Target, a DUF1801 domain-containing protein from Kocuria: MPMPKGIGAEDYSARLEPHQRPHLEALRDLSRRVAPHAREVLKWNQPTYVLDDNTTLGMLWNFKHHCSLRFTPEFFAPRQSRVAAAGEGYGAGFIKLPYDRPLPITLLESLMRDRLPDQGA

Starting design, an 88-residue minibinder: MEEFFPKEFREVVKTPEGKEALKKLEEISDGNGMGAYDVVLQNPNASREQLRKILLDELNMSPEIIDRMLDIIIFIRDKYKEYLKKKQ

In silico complex, binder last:
């Protein structure tokens, strides 16, 4: 029963406050660009991107004054120094993204691409 | 889902008491309660009153719902602290 709240991904964006929407939409666009075949599903009412092998690229969380791009703690821990060096806040498994600051797109993309299976590229 | 939280926290929420607490949290918050766990993880030494202020500021929920969520969240935090002590 709790899961169907927020119905679908399109409903998620409509439920965002105006000050939240630009960041969350940009993060959704980035996630789809990095992993165009990933499935976007809502888990705990938050956009979650699931790869073909059922591992998770990441999850977007929205709070009143910031949002977060969330990975697993094990994946994120060795990457914390990169986030700190960029001057961004973080926690166990996530980077903190205030709505009143520009998104560090290059950093976020780099983190997401590290999560993808061996890309070579 | 639980893989998005620290390993030690995941151990607490796997217990029967932890599973029941998560279920109640989801019911009370209508599926939006996991942000409250994030606040607790970032503020492990905050008092109930400090956590209440943070949650009211961070989440778009009524004070009544925040207060009910706090009871559950502090229960889980106290279990987490107990778990860490036993591993010491």
């Amino acid at each position: 029963m709790p899961m169907p709240k927020g119905i679908g991904a399109e409903d998620y964006s409509a439920r965002l406050e105006p000050h939240q929407r630009p960041h969350l939409e940009a993060l959704r666009d980035l996630s789809r660009r990095v992993a165009p075949h990933a499935r976007e599903v809502l888990k705990w009412n938050q956009p979650t991107y699931v790869l073909d092998d059922n591992t998770t690229l990441g999850m977007l969380w929205n709070f009143k004054h910031h949002c977060s791009l969330r990975f697993t703690p094990e994946f994120f821990a060795p990457r914390q120094s990169r986030v700190a060096a960029a001057g961004e806040g973080y926690g166990a498994g996530f980077i903190k993204l205030p709505y009143d600051r520009p998104l560090p797109i290059t950093l976020l993309e780099s983190l997401m691409r590290d999560r993808l299976p061996d890309q070579g590229a | 889902m639980e893989e998005f939280f620290p390993k030690e926290f995941r151990e607490v929420v796997k217990t029967p008491e932890g599973k029941e607490a998560l279920k109640k949290l989801e019911e009370i918050s209508d599926g939006n309660g996991m942000g409250a766990y994030d606040v607790v993880l970032q503020n492990p030494n905050a008092s109930r009153e400090q956590l209440r202020k943070i949650l009211l500021d961070e989440l778009n929920m009524s004070p009544e719902i925040i207060d009910r969520m706090l009871d559950i969240i502090i229960f889980i935090r106290d279990k987490y602290k107990e778990y860490l002590k036993k591993k010491q």

The site centred on the target's Trp44, Met59, Trp61 and Phe63, with Arg70, Glu74, Phe94 and the loop carrying Lys64 and His65 around them. The starting binder met this surface mainly through its N-terminal loop and helices 3 and 4. All structures and binding effects described here were computed, not measured.

## Step 1: Leu56Glu

Leu56, in binder helix 4, hydrogen-bonded through its backbone to target Lys64. In summary, Leu56Glu was predicted to be a neutral change, and it was not kept. Glutamate made the same bond, probably because a backbone contact depends little on the side chain.

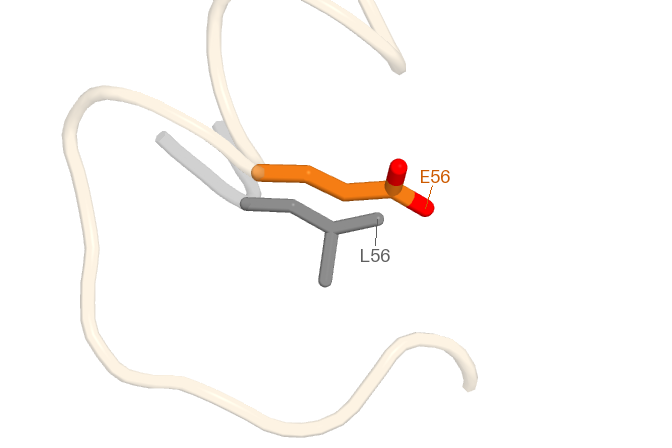
Leu56Glu, with the old side chain gray and the new one orange; target residues, blue in other close-ups, are too distant to appear. Only one of the repeated predictions is pictured each time, with dashes for its possible hydrogen bonds; the description keeps to bonds found in a majority of the models.

## Step 2: Glu58Asp

Glu58, also in helix 4, shared a backbone-to-backbone hydrogen bond with target Lys64. Predicted binding for the Glu58Asp variant was about level with the starting design, which stayed in place. Aspartate preserved the bond, suggesting that side-chain length mattered little here.

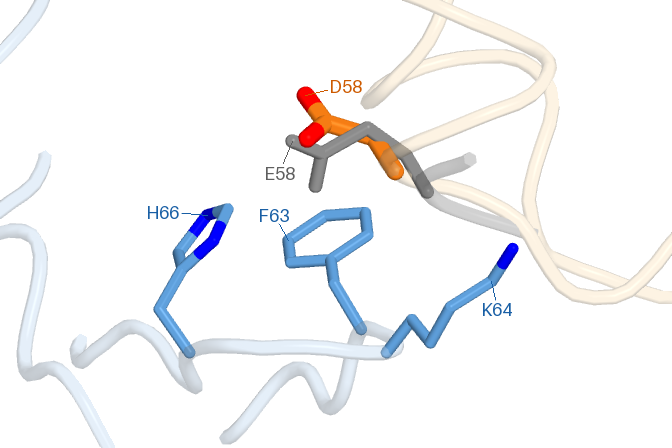
Glu58Asp beside target Phe63, Lys64 and His66.

## Step 3: Glu58Arg

Glu58Arg reversed the charge of the same residue facing target Lys64. Applied to the starting design, it was modelled as binding-neutral and was set aside. Arginine kept the backbone bond and lay against target Phe63 and His66, but its nearness to the target's positive Lys96 may have offset that packing.

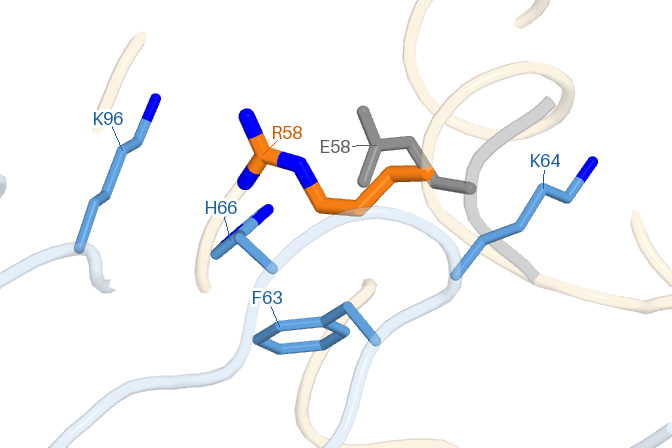
Glu58Arg with target Phe63, Lys64, His66 and Lys96.

## Step 4: Met1Trp

The binder's Met1 rested on target Lys43, Trp44 and Met59. Met1Trp came out as a neutral change in the predictions and was not adopted. Tryptophan touched only Trp44, so perhaps its broad ring made up for the other contacts, or they contributed little.

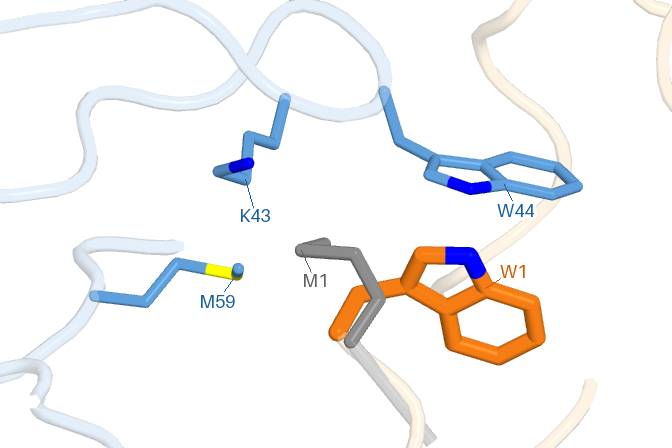
Met1Trp near target Lys43, Trp44 and Met59.

## Step 5: Gly35Lys

Gly35, in binder helix 3, only grazed target Trp61 and Phe63. Computed binding strength was higher for the Gly35Lys variant, which became the best design so far. Lysine packed against both rings and hydrogen-bonded to the backbone of target Asn62. Its hydrocarbon stem probably filled space that glycine had left open, while its amino group reached a polar partner.

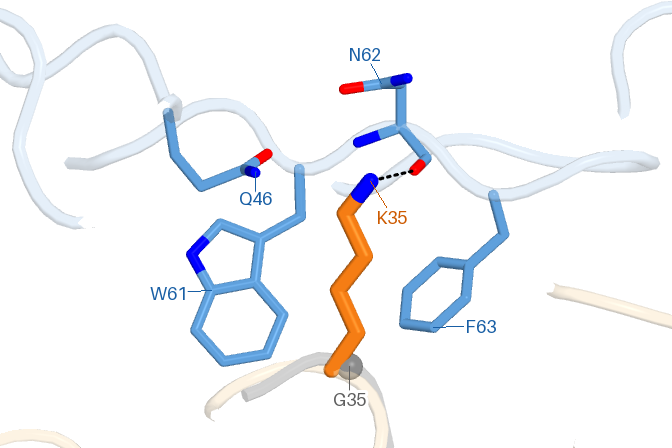
Gly35Lys among target Gln46, Trp61, Asn62 and Phe63.

## Step 6: Gln42Leu

Gln42, further along helix 3, hydrogen-bonded to the backbone of target Ala92 and leaned on Phe94. Applied to the best design so far, Gln42Leu was predicted to disfavor binding. Leucine made no lasting contact with the target, and the loss of both interactions was the likely cost.

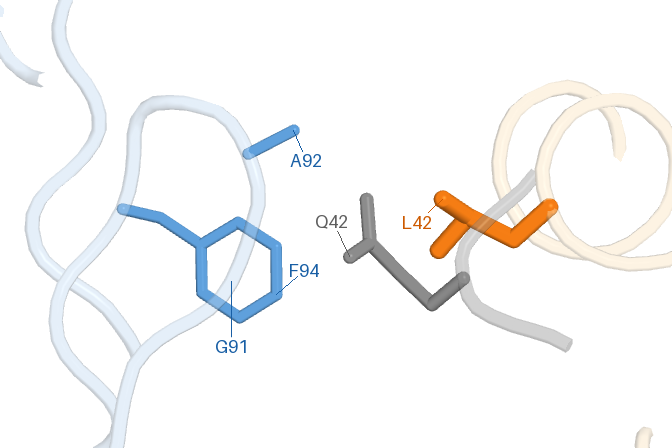
Gln42Leu beside target Gly91, Ala92 and Phe94.

## Step 7: Phe4Ile

Phe4, in the binder's N-terminal loop, sat against target Thr56, Met59, Arg70 and Phe71. Phe4Ile amounted to a neutral change in the model, and phenylalanine stayed. Isoleucine contacted target Met59, Arg70 and Thr72, suggesting that a nonaromatic hydrophobic side chain could serve about as well.

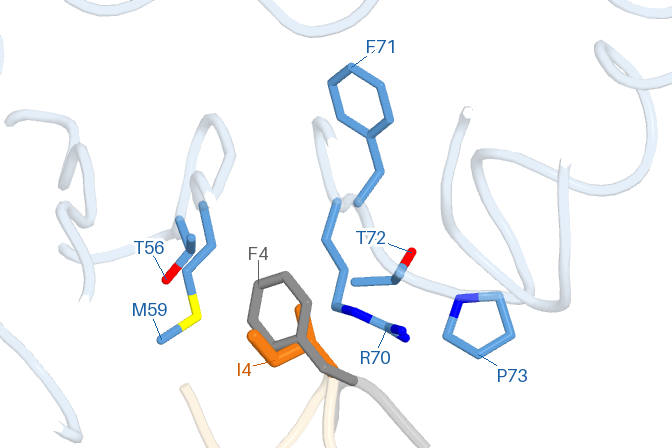
Phe4Ile with target Thr56, Met59, Arg70, Phe71, Thr72 and Pro73.

## Step 8: Glu58Pro

Binder Glu58 now touched target Phe63 as well as pairing with the Lys64 backbone. Predicted binding for the Glu58Pro variant was weaker than for the best design so far. The backbone bond survived, but the Phe63 contact went, as did the bond from binder Gln42 to target Ala92. Since aspartate and arginine had been tolerated, proline's rigid ring may have strained the end of helix 4.

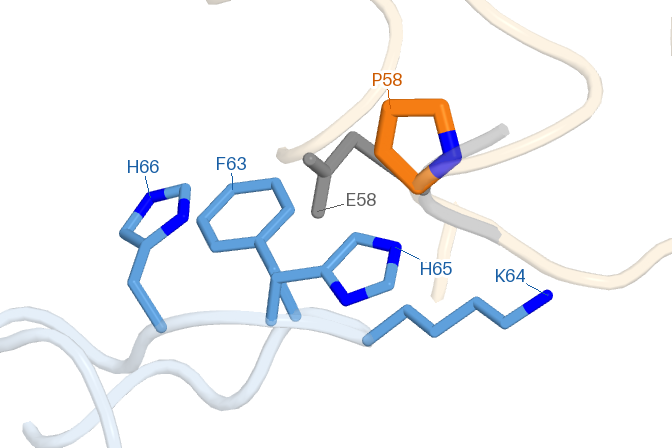
Glu58Pro next to target Phe63, Lys64, His65 and His66.

## Step 9: Phe5Met

Phe5, in the binder's N-terminal loop, had started against target Trp44 and Trp61 but by now had no consistent contact. Phe5Met was computed to favor binding and was carried forward with Gly35Lys. Methionine reached both tryptophans, and neighbouring Phe4 regained a backbone hydrogen bond to target Arg70, although binder Leu22 and Glu26 lost touch with Trp44. A flexible side chain probably fitted this space better than a rigid ring and let the loop settle.

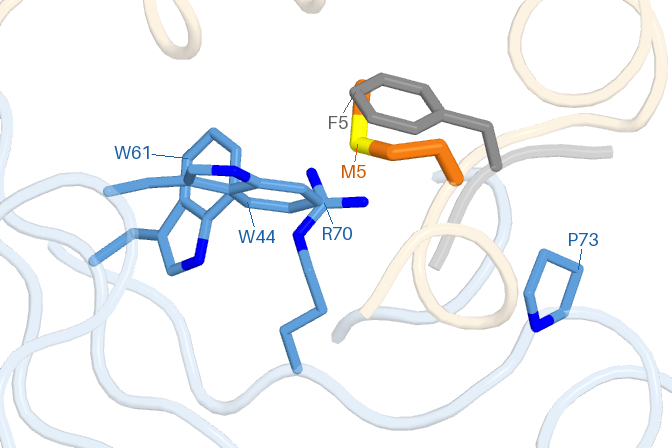
Phe5Met with target Trp44, Trp61, Arg70 and Pro73.

## Step 10: Met69His

Met69, in binder helix 5, had no stable contact with the target. The predicted result of Met69His was a setback. Histidine made none either, so direct contacts did not explain it. The effect may have been indirect, since binder Met5 and Phe9 both came away from target Trp44.

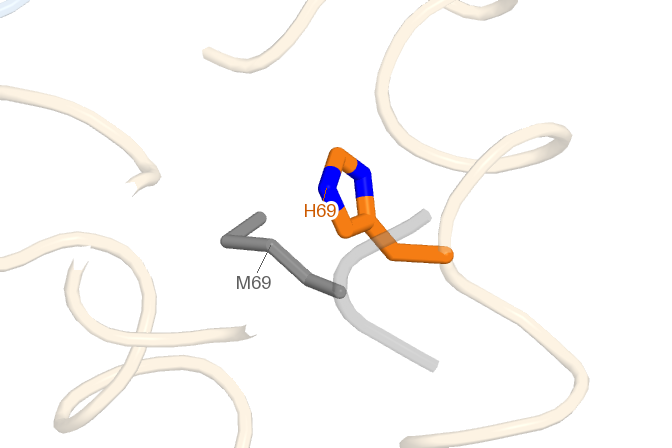
Met69His, with no target residue near enough to be shown.

## Step 11: Asp38Asn

Asp38, in binder helix 3, formed a salt bridge with target Arg70 and touched Trp61. The Asp38Asn variant was expected to bind less strongly than the best design so far. Asparagine still touched Trp61 and hydrogen-bonded to Arg70, which pointed to the missing negative charge as the cause.

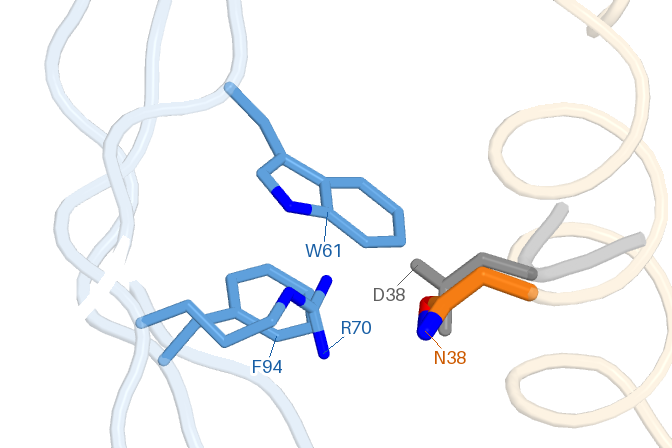
Asp38Asn beside target Trp61, Arg70 and Phe94.

## Step 12: Lys35Glu

Binder Lys35 lay along target Trp61, Asn62 and Phe63, hydrogen-bonding to both the backbone and side chain of Asn62. Applied to the best design so far, Lys35Glu strongly disfavored binding in the model. Glutamate kept the ring contacts but bonded to target Gln46 instead of Asn62. The shorter, acidic side chain presumably could not replace lysine as a hydrogen-bond donor.

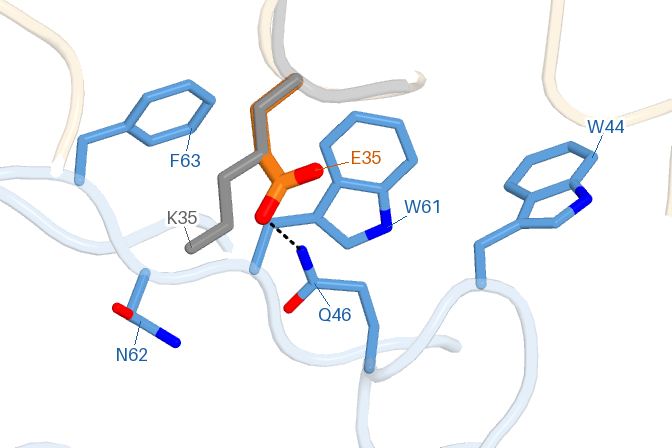
Lys35Glu among target Trp44, Gln46, Trp61, Asn62 and Phe63.

## Step 13: Phe4Tyr

Binder Phe4 now nestled among target Thr56, Gly58, Met59, Arg70, Phe71 and Thr72, with its backbone bonded to Arg70. In short, Phe4Tyr was a large predicted setback. Tyrosine picked up target Trp44 but lost Thr56, Gly58, Thr72 and the backbone bond. Given the earlier tolerance of isoleucine, the pocket probably had no room or partner for the added hydroxyl.

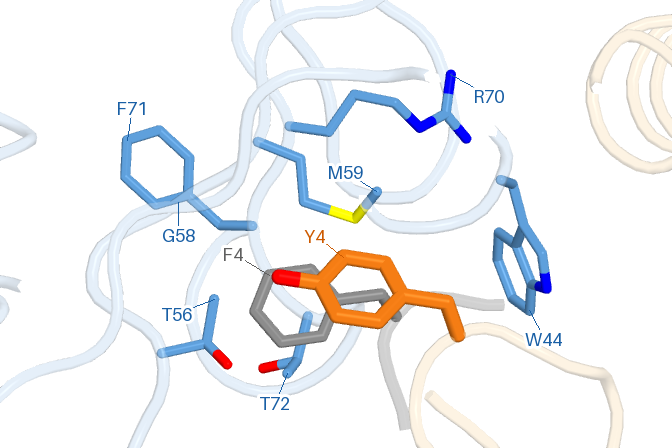
Phe4Tyr with target Trp44, Thr56, Gly58, Met59, Arg70, Phe71 and Thr72.

## Step 14: Asp38Ala

Asp38Ala trimmed the binder side chain that paired with target Arg70 and touched Trp61. Modelled binding strength fell below that of the best design so far. Alanine retained only the Trp61 contact. As with asparagine, the lost salt bridge was the likely reason, though both variants also lost hydrogen bonds from binder Glu58 to the backbone of target Lys64 and His65.

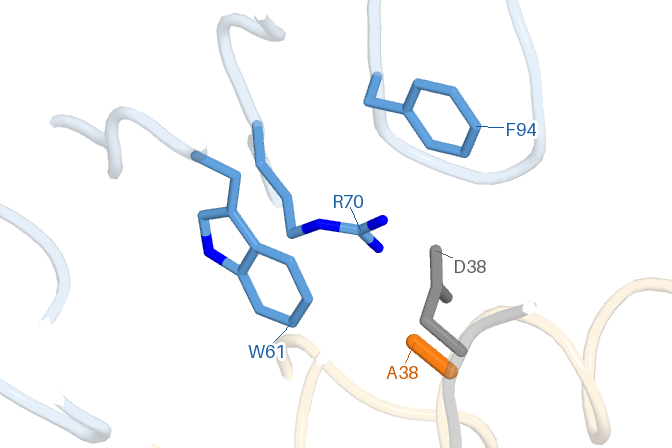
Asp38Ala near target Trp61, Arg70 and Phe94.

## Step 15: Pro6Val

Pro6, in the binder's N-terminal loop, just brushed target Pro73. Pro6Val was predicted to disfavor binding. Valine made only glancing contact with target Pro73 and Ala92, while binder Phe4 lost its contact with Gly58 and its bond to Arg70. Proline may have helped by holding the loop in shape.

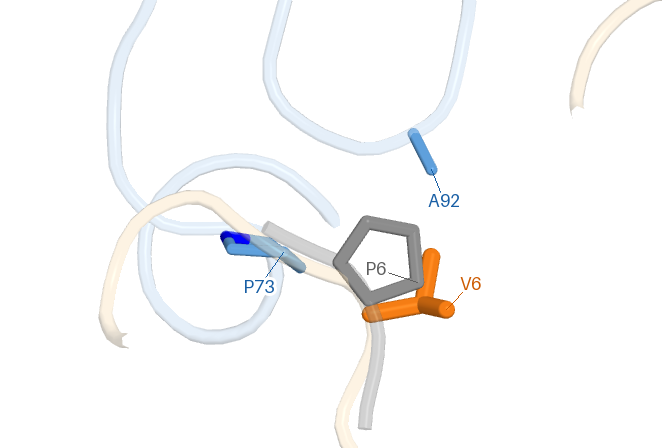
Pro6Val beside target Pro73 and Ala92.

## Step 16: Arg10Leu

Arg10, in binder helix 1, made a salt bridge with target Glu74. The computed verdict on Arg10Leu was a setback. Leucine, shorter and uncharged, found no regular partner on the target, so the broken charge pair probably accounted for much of the decline.

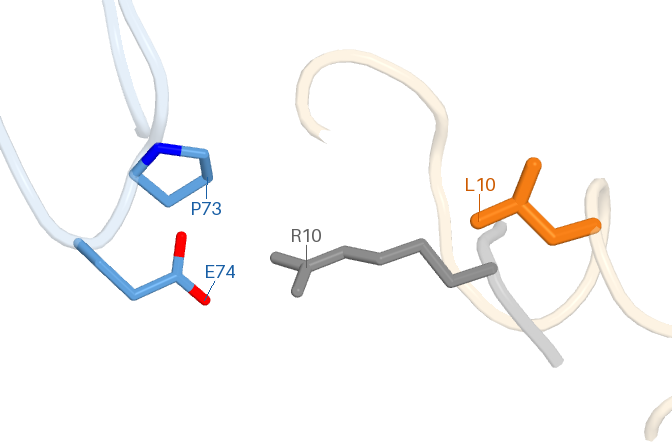
Arg10Leu near target Pro73 and Glu74.

## Step 17: Gln42Phe

Binder Gln42 touched target Ala92 and Phe94 and hydrogen-bonded to the Ala92 backbone. Predicted binding was lower for the Gln42Phe variant than for the best design so far. Phenylalanine packed against both residues but lacked the bond. Together with the leucine result, this suggested that glutamine's amide mattered beyond packing alone.

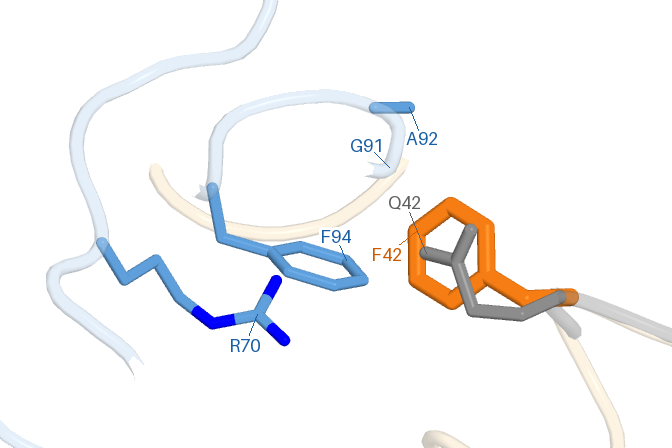
Gln42Phe with target Arg70, Gly91, Ala92 and Phe94.

## Step 18: Lys35Leu

Lys35Leu replaced the binder lysine that spanned target Trp61 and Phe63 and bonded to Asn62. Applied to the best design so far, it was expected to weaken binding. Leucine covered both rings and target Gln46 but lost Asn62. It fared less badly than glutamate, perhaps because it placed no negative charge against the aromatic surface.

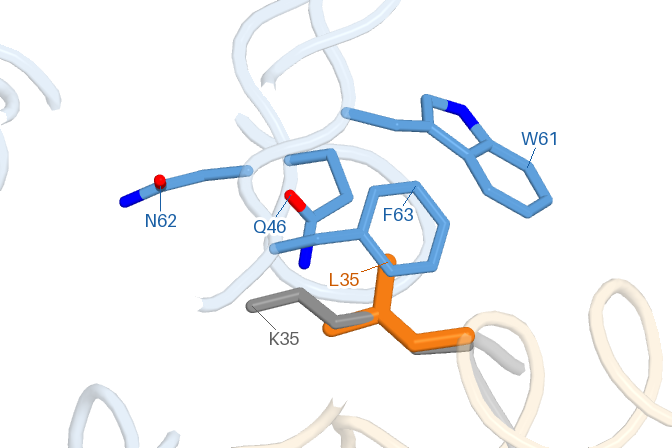
Lys35Leu among target Gln46, Trp61, Asn62 and Phe63.

## Step 19: Glu3Asp

Glu3, in the binder's N-terminal loop, rested against target Thr72. Glu3Asp was a large setback in the predictions. Aspartate only skimmed target Thr72 and Pro73, and hydrogen bonds from binder Phe4 to target Arg70 and from binder Lys35 to the target's Asn62 side chain disappeared. The shorter residue may have shifted the loop, though its own contacts hardly explained so large a drop.

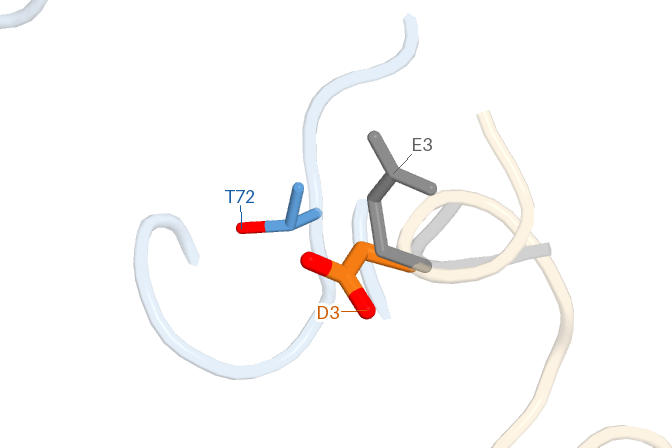
Glu3Asp beside target Thr72.

## The resulting design

The best design overall was Phe5Met/Gly35Lys: MEEFMPKEFREVVKTPEGKEALKKLEEISDGNGMKAYDVVLQNPNASREQLRKILLDELNMSPEIIDRMLDIIIFIRDKYKEYLKKKQ

It was predicted to bind far better than the starting design, and its interface was modelled with confidence.

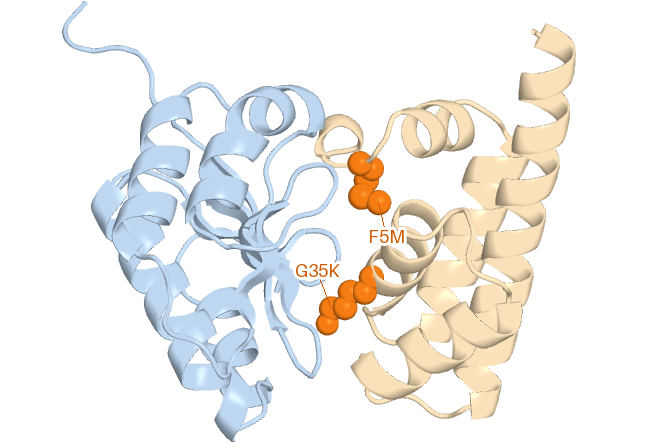
The whole complex, with the target pale blue, the binder pale orange and the Phe5Met/Gly35Lys side chains as orange spheres.

## What this target wants

The predictions favored flexible side chains against the target's aromatic patch: methionine at binder position 5 for Trp44 and Trp61, and lysine at 35 to cross Trp61 and Phe63 and donate hydrogen bonds to Asn62. Position 4 suited a hydrophobic residue, phenylalanine or isoleucine, in a loop that retained Glu3 and Pro6.

Around this core, they favored matched polar partners: binder Asp38 for target Arg70, binder Arg10 for target Glu74, and binder Gln42 for the backbone of target Ala92. Helix 4 held the target's Lys64 loop largely through backbone bonds, and positions 56 and 58, like position 1, allowed some variation.

The predictions argued against removing either salt bridge, trading the hydrogen bonds at 35 or 42 for hydrophobic bulk, and placing proline at 58, valine at 6 or histidine at 69. They weighed most heavily against glutamate at 35, tyrosine at 4 and aspartate at 3.